Q: What surface of the target does this binder cover?

A: It covers a patch of beta strands and an adjoining loop on a KfrB domain-containing protein from Azohydromonas lata. The binder is a helical minibinder of 73 residues.

Q: Here is the target sequence, which may be a single domain of the protein: MRKRLIVMNGHRVLQAEQESEWVNERVEKANGLAPGLYDLFDARPADRIAPTDGVLLMLEDGLVYQQTQAGLVSHELAKFAETPSFGVDGTITYSAEGRAAFQIRNTAPSPAPRKKRR

And here is the starting binder: SPELSDEEVAELMEELERAMEQMIEDLGLSDEARERVRRQFEENREELRHDLRTFGRFAVDVIMDIFKYEARQ

How do they meet?

A: All the structures and binding outcomes here are computed, not measured. Target Met8 is surrounded by the binder's Asp51 and Phe55 from helix 2, and Ala59, Val62 and Ile63 from helix 3. Helix 3 also meets target Ile6, His11, Val13, Asn24, Val27 and Lys29, while helix 2 reaches the loop at target Asn9. From here on, residues belong to the binder unless marked as the target's.

Q: Glu70, in helix 3, packs against and hydrogen-bonds to target His11, and forms a salt bridge with target Lys29. What does E70K do?

A: It ranks about the same, so the starting design remains the running best. Lys70 still rests on target His11, without the hydrogen bond or salt bridge. Those polar links apparently add little, perhaps because water competes for them.

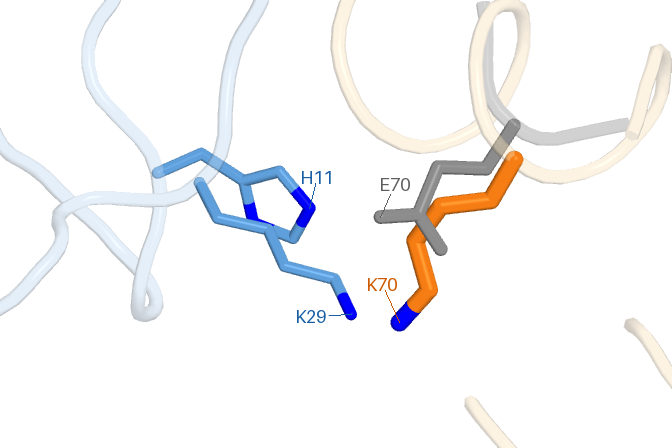
E70K beside target His11 and Lys29, with the old side chain in gray, the new one in orange and target residues in blue. Dashes in these pictures mark polar contacts in a single prediction; some don't hold up in repeat predictions, and the text doesn't count them.

Q: V62H/D65S/E70D changes that glutamate along with two others in helix 3: Val62, which touches target Met8, and Asp65, which hydrogen-bonds to target Asn24. How does it fare?

A: It is a predicted loss and is set aside. The mutant cannot be placed reliably on the target, so its contacts are unknown. A larger, polar histidine may suit the surface around target Met8 poorly, but the mutations cannot be separated here.

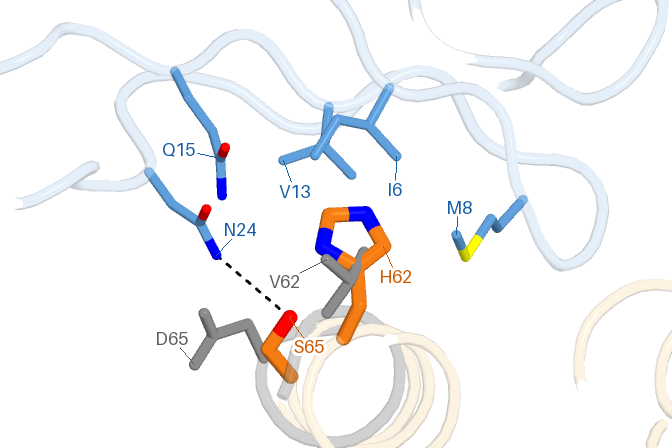
V62H and D65S, with target Ile6, Met8, Val13, Gln15 and Asn24.

Q: Asp61, in helix 3, has no consistent contact with the target. What about D61N?

A: This mutant ranks better and becomes the running best. Asn61 hydrogen-bonds to target Asn24, while Phe58 gains contact with target Gln15 and Val62 with target Val13. An amide can donate a hydrogen bond as well as accept one, which may help seat the helix against the strands.

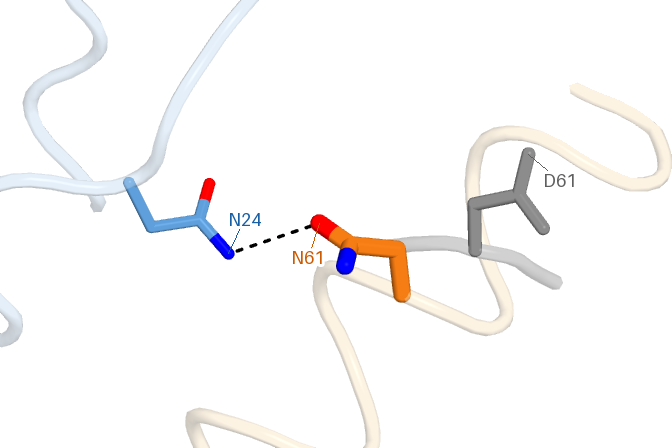
D61N beside target Asn24.

Q: Gln40, in helix 2, only grazes target Asn9 and His11. How does Q40F compare?

A: The ranking hardly moves, and Gln40 stays. Phe40 lies against target His11, and contacts appear from Leu48 and Asp51 to target Asn9 and from Ile66 to target Met8. Added contacts need not bring a predicted gain.

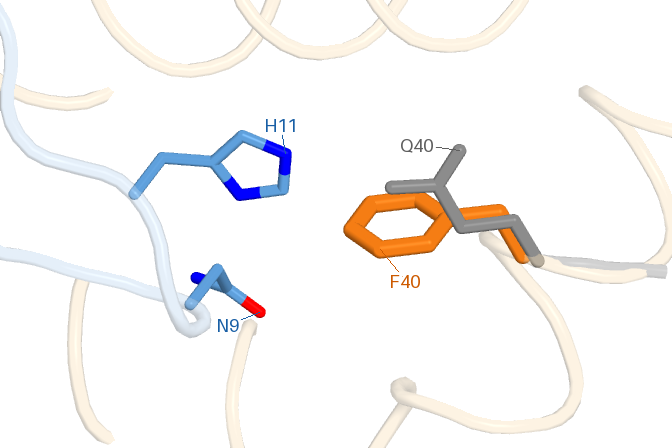
Q40F with target Asn9 and His11.

Q: In the running best, Leu52 of helix 2 makes no lasting target contact, Val62 touches target Met8 and Val13, and Tyr69 of helix 3 lies on target His11 and Val27. What happens with L52I/V62F/Y69G?

A: The predicted loss is large, and none of the mutations is kept. No dependable bound arrangement emerges. Phenylalanine could crowd the interface, while glycine removes a ring and tends to destabilize helices, so either or both might contribute.

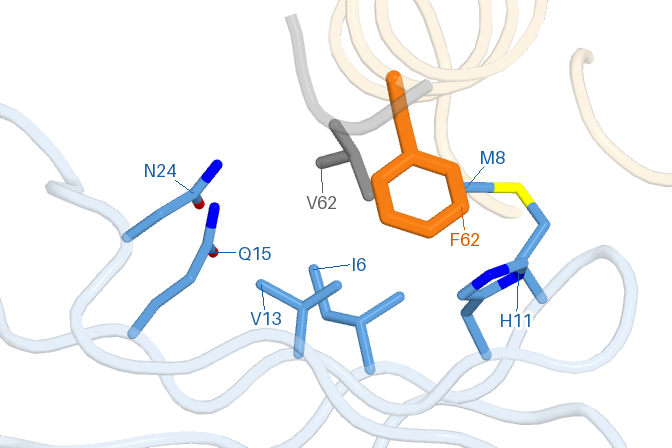
V62F among target Ile6, Met8, His11, Val13, Gln15 and Asn24.

Q: Asn44, in helix 2, brushes target Asn9. What is predicted for N44R?

A: It is predicted to weaken binding, so Asn44 stays. Where this mutant would sit is uncertain. A long, positively charged side chain may fit poorly beside the target loop, though the faint original contact does not explain the result.

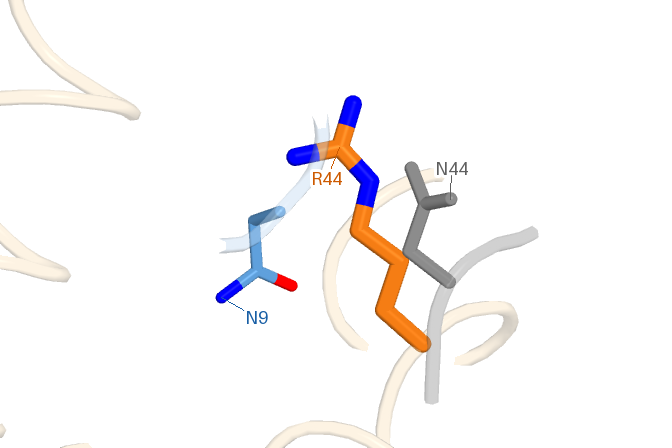
N44R next to target Asn9.

Q: D26E/T54S/N61D alters Asp26 in helix 1 and Thr54 in helix 2, neither in regular contact with the target, and Asn61, the partner of target Asn24. Where does it rank?

A: It ranks worse and is dropped. None of the new residues holds a target contact. The hydrogen bond from position 61 disappears, as do the contacts of Phe58 with target Gln15 and Val62 with target Val13, although Leu48 and Asp51 pick up target Asn9. Since D61N alone is a predicted gain, its reversal is the likeliest cause.

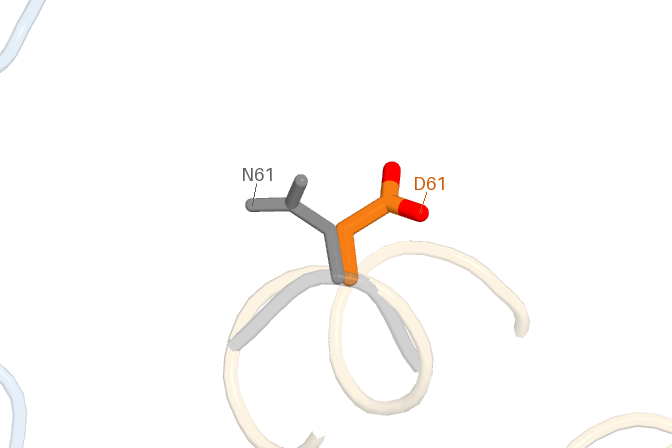
N61D, with the old binder laid onto the new pose and no target residue near enough to draw.

Q: What if Y69M alone replaces the tyrosine lying on target His11 and Val27?

A: That gives a predicted loss, and Tyr69 is retained. The modelled complex is too uncertain to assign new contacts. Methionine is hydrophobic but flexible, so the result suggests that this patch prefers a broad, rigid ring.

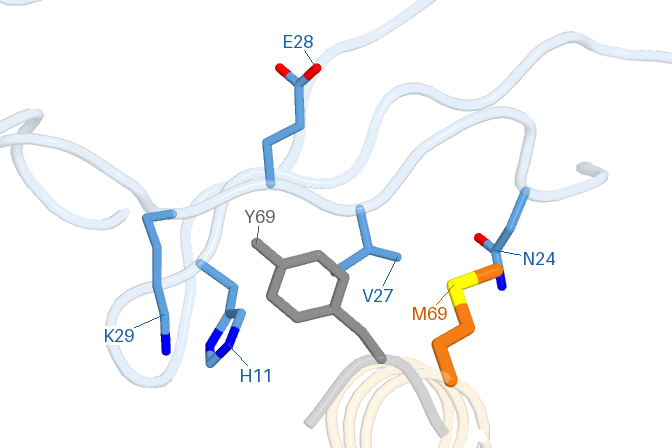
Y69M with target His11, Asn24, Val27, Glu28 and Lys29.

Q: D51N/F55K/Y69Q changes the same tyrosine, plus Asp51 and Phe55, which both flank target Met8. What is the outcome?

A: It ranks worse, leaving the running best unchanged, and has no trustworthy placement. Trading aromatic rings for lysine and glutamine plausibly removes nonpolar cover from target Met8 and Val27, but no single mutation can be blamed.

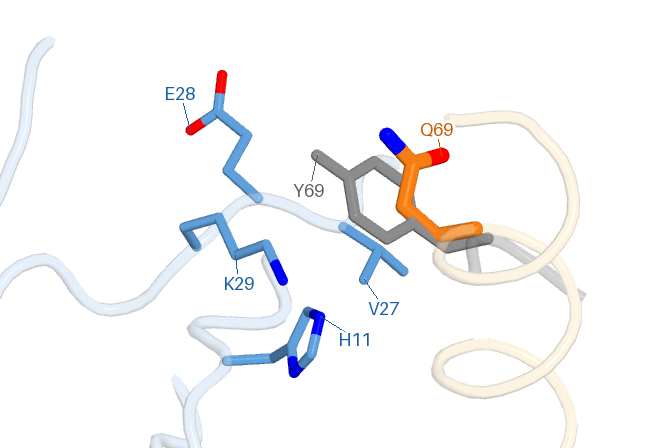
Y69Q with target His11, Val27, Glu28 and Lys29.

Q: Glu47, in helix 2, rests against target Asn9. How does E47F do?

A: Binding is predicted to weaken, so Glu47 stays. The phenylalanine's contacts cannot be read with confidence. This polar stretch of target loop may favor a neighbor capable of hydrogen bonding over a bulky hydrocarbon ring.

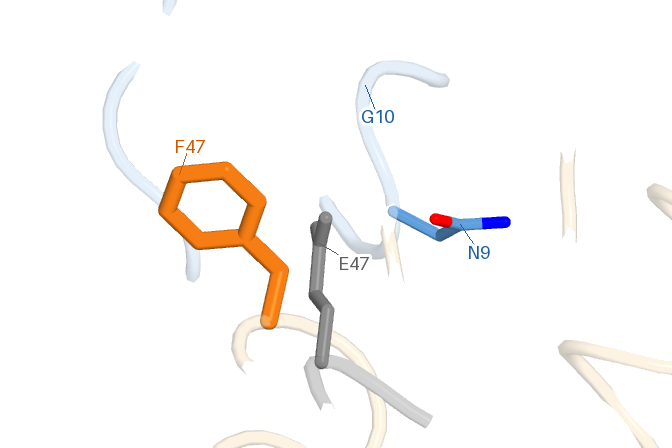
E47F beside target Asn9 and Gly10.

Q: Phe58, in helix 3, touches target Arg4, Ile6 and Gln15. What does F58M bring?

A: It brings a large predicted gain and joins D61N in the running best. Met58 touches only target Ile6, and Ile66 gains contact with target Met8. A slimmer, flexible side chain may let the helix settle more comfortably, though the contacts alone do not account for so large a change.

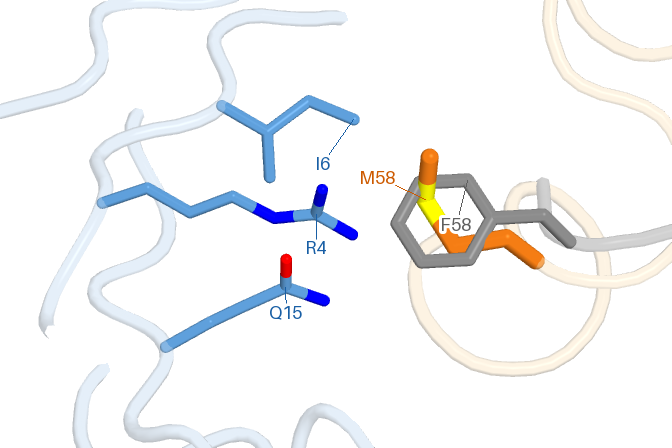
F58M with target Arg4, Ile6 and Gln15.

Q: Ile63 touches target Met8, Tyr69 now meets target His11, Val27 and Lys29, and Glu70 still engages target His11 and Lys29. What about I63V/Y69F/E70D?

A: It ranks roughly level and is not adopted. Val63 only skims target Met8, Phe69 covers target His11 and Val27, and Asp70 keeps both the hydrogen bond and the salt bridge. Set beside Y69M, this suggests that the ring at position 69 matters more than its hydroxyl.

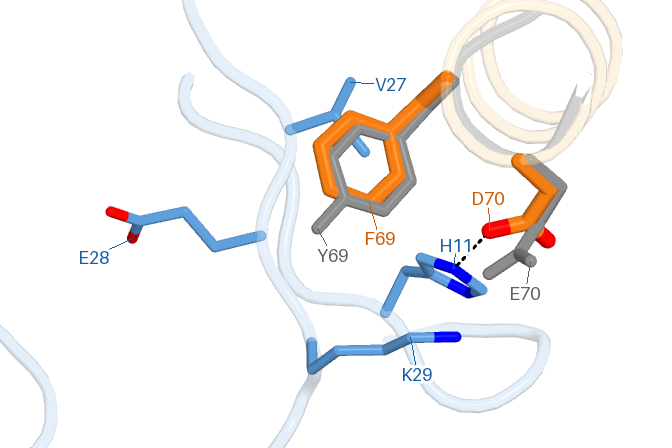
Y69F and E70D, with target His11, Val27, Glu28 and Lys29.

Q: Val62 now sits among target Ile6, Met8 and Val13. How does V62F fare by itself?

A: It ranks far worse and is discarded. No reliable complex is predicted, probably because the ring cannot fit a space that valine fills closely. This mutation could thus be enough to explain the predicted loss for L52I/V62F/Y69G, although the background differs.

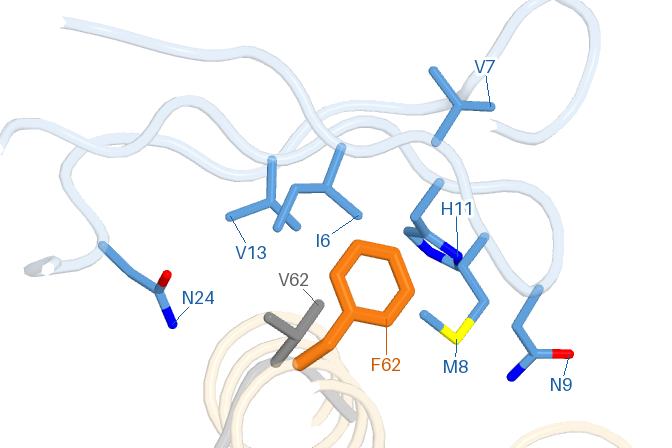
V62F with nearby target residues, including Ile6, Met8 and Val13.

Q: Met64 is in helix 3 but has no persistent target contact. Does M64L change anything?

A: The prediction is essentially unchanged, and Met64 stays. Leu64 does not engage the target either, so exchanging similar hydrophobic residues here probably leaves the interface undisturbed.

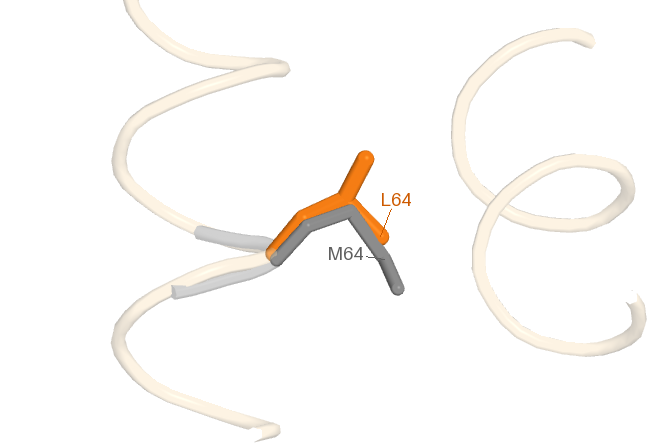
M64L, with no target residue close enough to draw.

Q: Ile66, in helix 3, lies against target Met8, His11 and Val13. What does I66Y do?

A: It is predicted to weaken binding greatly, so Ile66 is kept. The mutant's position on the target is unresolved. Position 66 is one helical turn from Val62, and a large ring with a polar tip likely overfills the same closely packed surface.

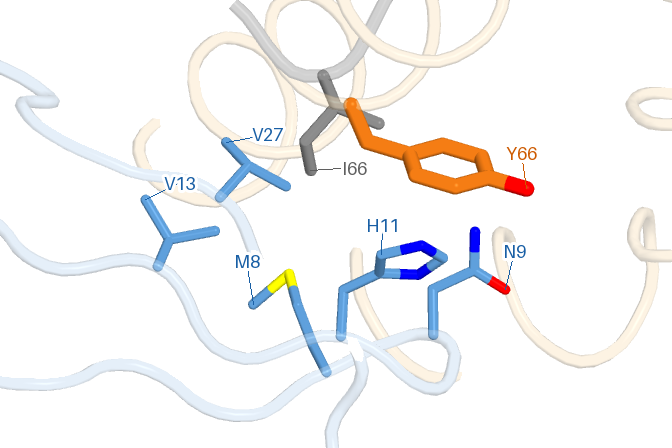
I66Y among target Met8, Asn9, His11, Val13 and Val27.

Q: In helix 2, Leu48 lightly touches target Asn9 and Thr54 has no stable target contact. Asp65 packs against and hydrogen-bonds to target Asn24. How does L48I/T54M/D65A rank?

A: It ranks better, and all three mutations enter the running best. Ile48 still just brushes target Asn9, Met54 finds no regular partner, and Ala65 rests on target Asn24 without the hydrogen bond. Gln40 gains a hydrogen bond to target Asn9 and Asn44 packs against it, while Ile66 loses contact with target Met8. Alanine and methionine favor helices more than the residues they replace, which may help, but no mutation is isolated.

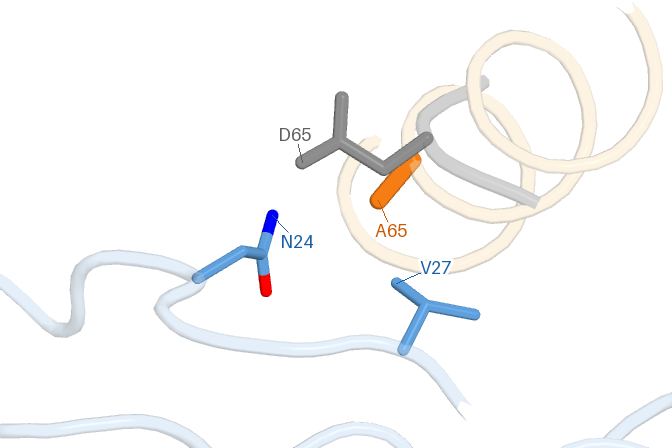
D65A with target Asn24 and Val27.

Q: Leu4 lies in a loop near the binder's amino terminus, without sustained target contact. What about L4P?

A: There is no appreciable predicted gain or loss, and Leu4 remains. Pro4 also stays out of the interface, and a loop presumably accommodates proline more easily than the middle of a helix would.

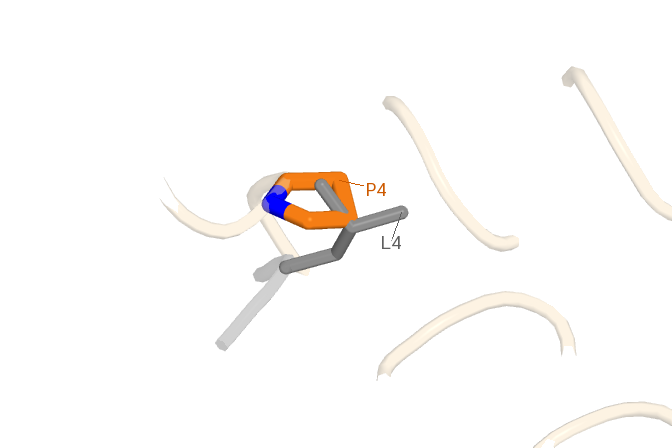
L4P, with no target residue within drawing distance.

Q: What happens when V62I replaces the valine between target Ile6, Met8 and Val13?

A: It ranks about even, so Val62 stays. Ile62 touches the same target residues, while Met58 loses contact with target Ile6. The site seems to have room for one extra carbon, with no net benefit.

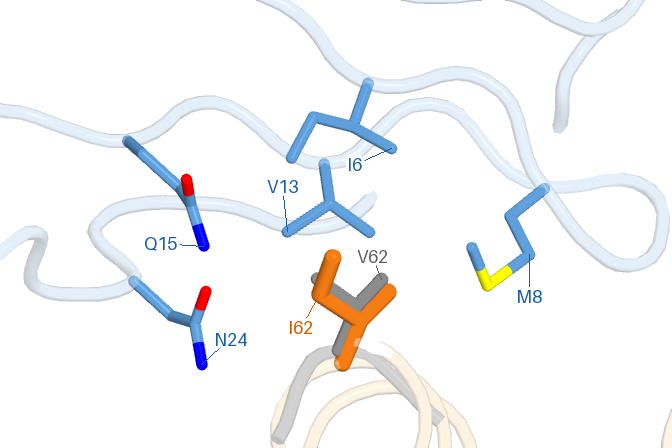
V62I with target Ile6, Met8, Val13, Gln15 and Asn24.

Q: Which design is best overall?

A: The one carrying L48I/T54M/F58M/D61N/D65A, which ranks far better than the start and has a confidently predicted interface. Its sequence is: SPELSDEEVAELMEELERAMEQMIEDLGLSDEARERVRRQFEENREEIRHDLRMFGRMAVNVIMAIFKYEARQ

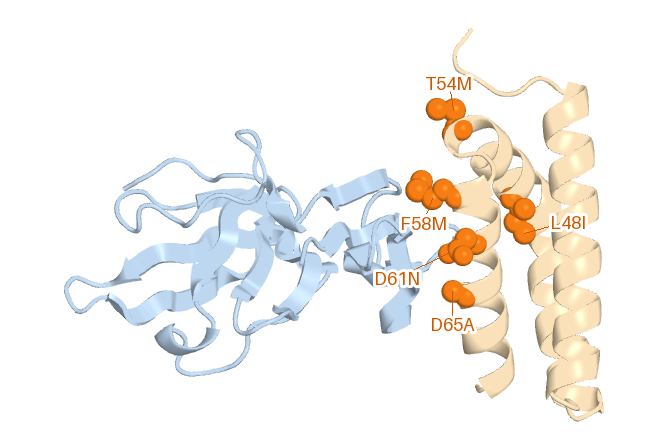
The whole final complex, with the target in pale blue, the binder in pale orange and side chains that differ from the start as orange spheres.

Q: What does this target want from a binder?

A: The predictions favor a helix that lays compact hydrophobic side chains across target Ile6, Met8, His11 and Val13. That means valine or isoleucine at position 62 and isoleucine at 66, with Asp51, Phe55, Ala59 and Ile63 around target Met8. At one end, methionine is much preferred to phenylalanine at 58, against target Ile6. At the other, an aromatic ring at 69 suits target His11 and Val27.

Around that center, they favor asparagine over aspartate at 61 to pair with target Asn24, and retaining Asn44 and Glu47 beside target Asn9, whose backbone Glu47 hydrogen-bonds in the final design. Alanine at 65 is supported only together with Ile48 and Met54, and the salt bridge from 70 appears dispensable.

The changes to avoid are large rings at 62 or 66, loss of the ring at 69, arginine at 44 and phenylalanine at 47.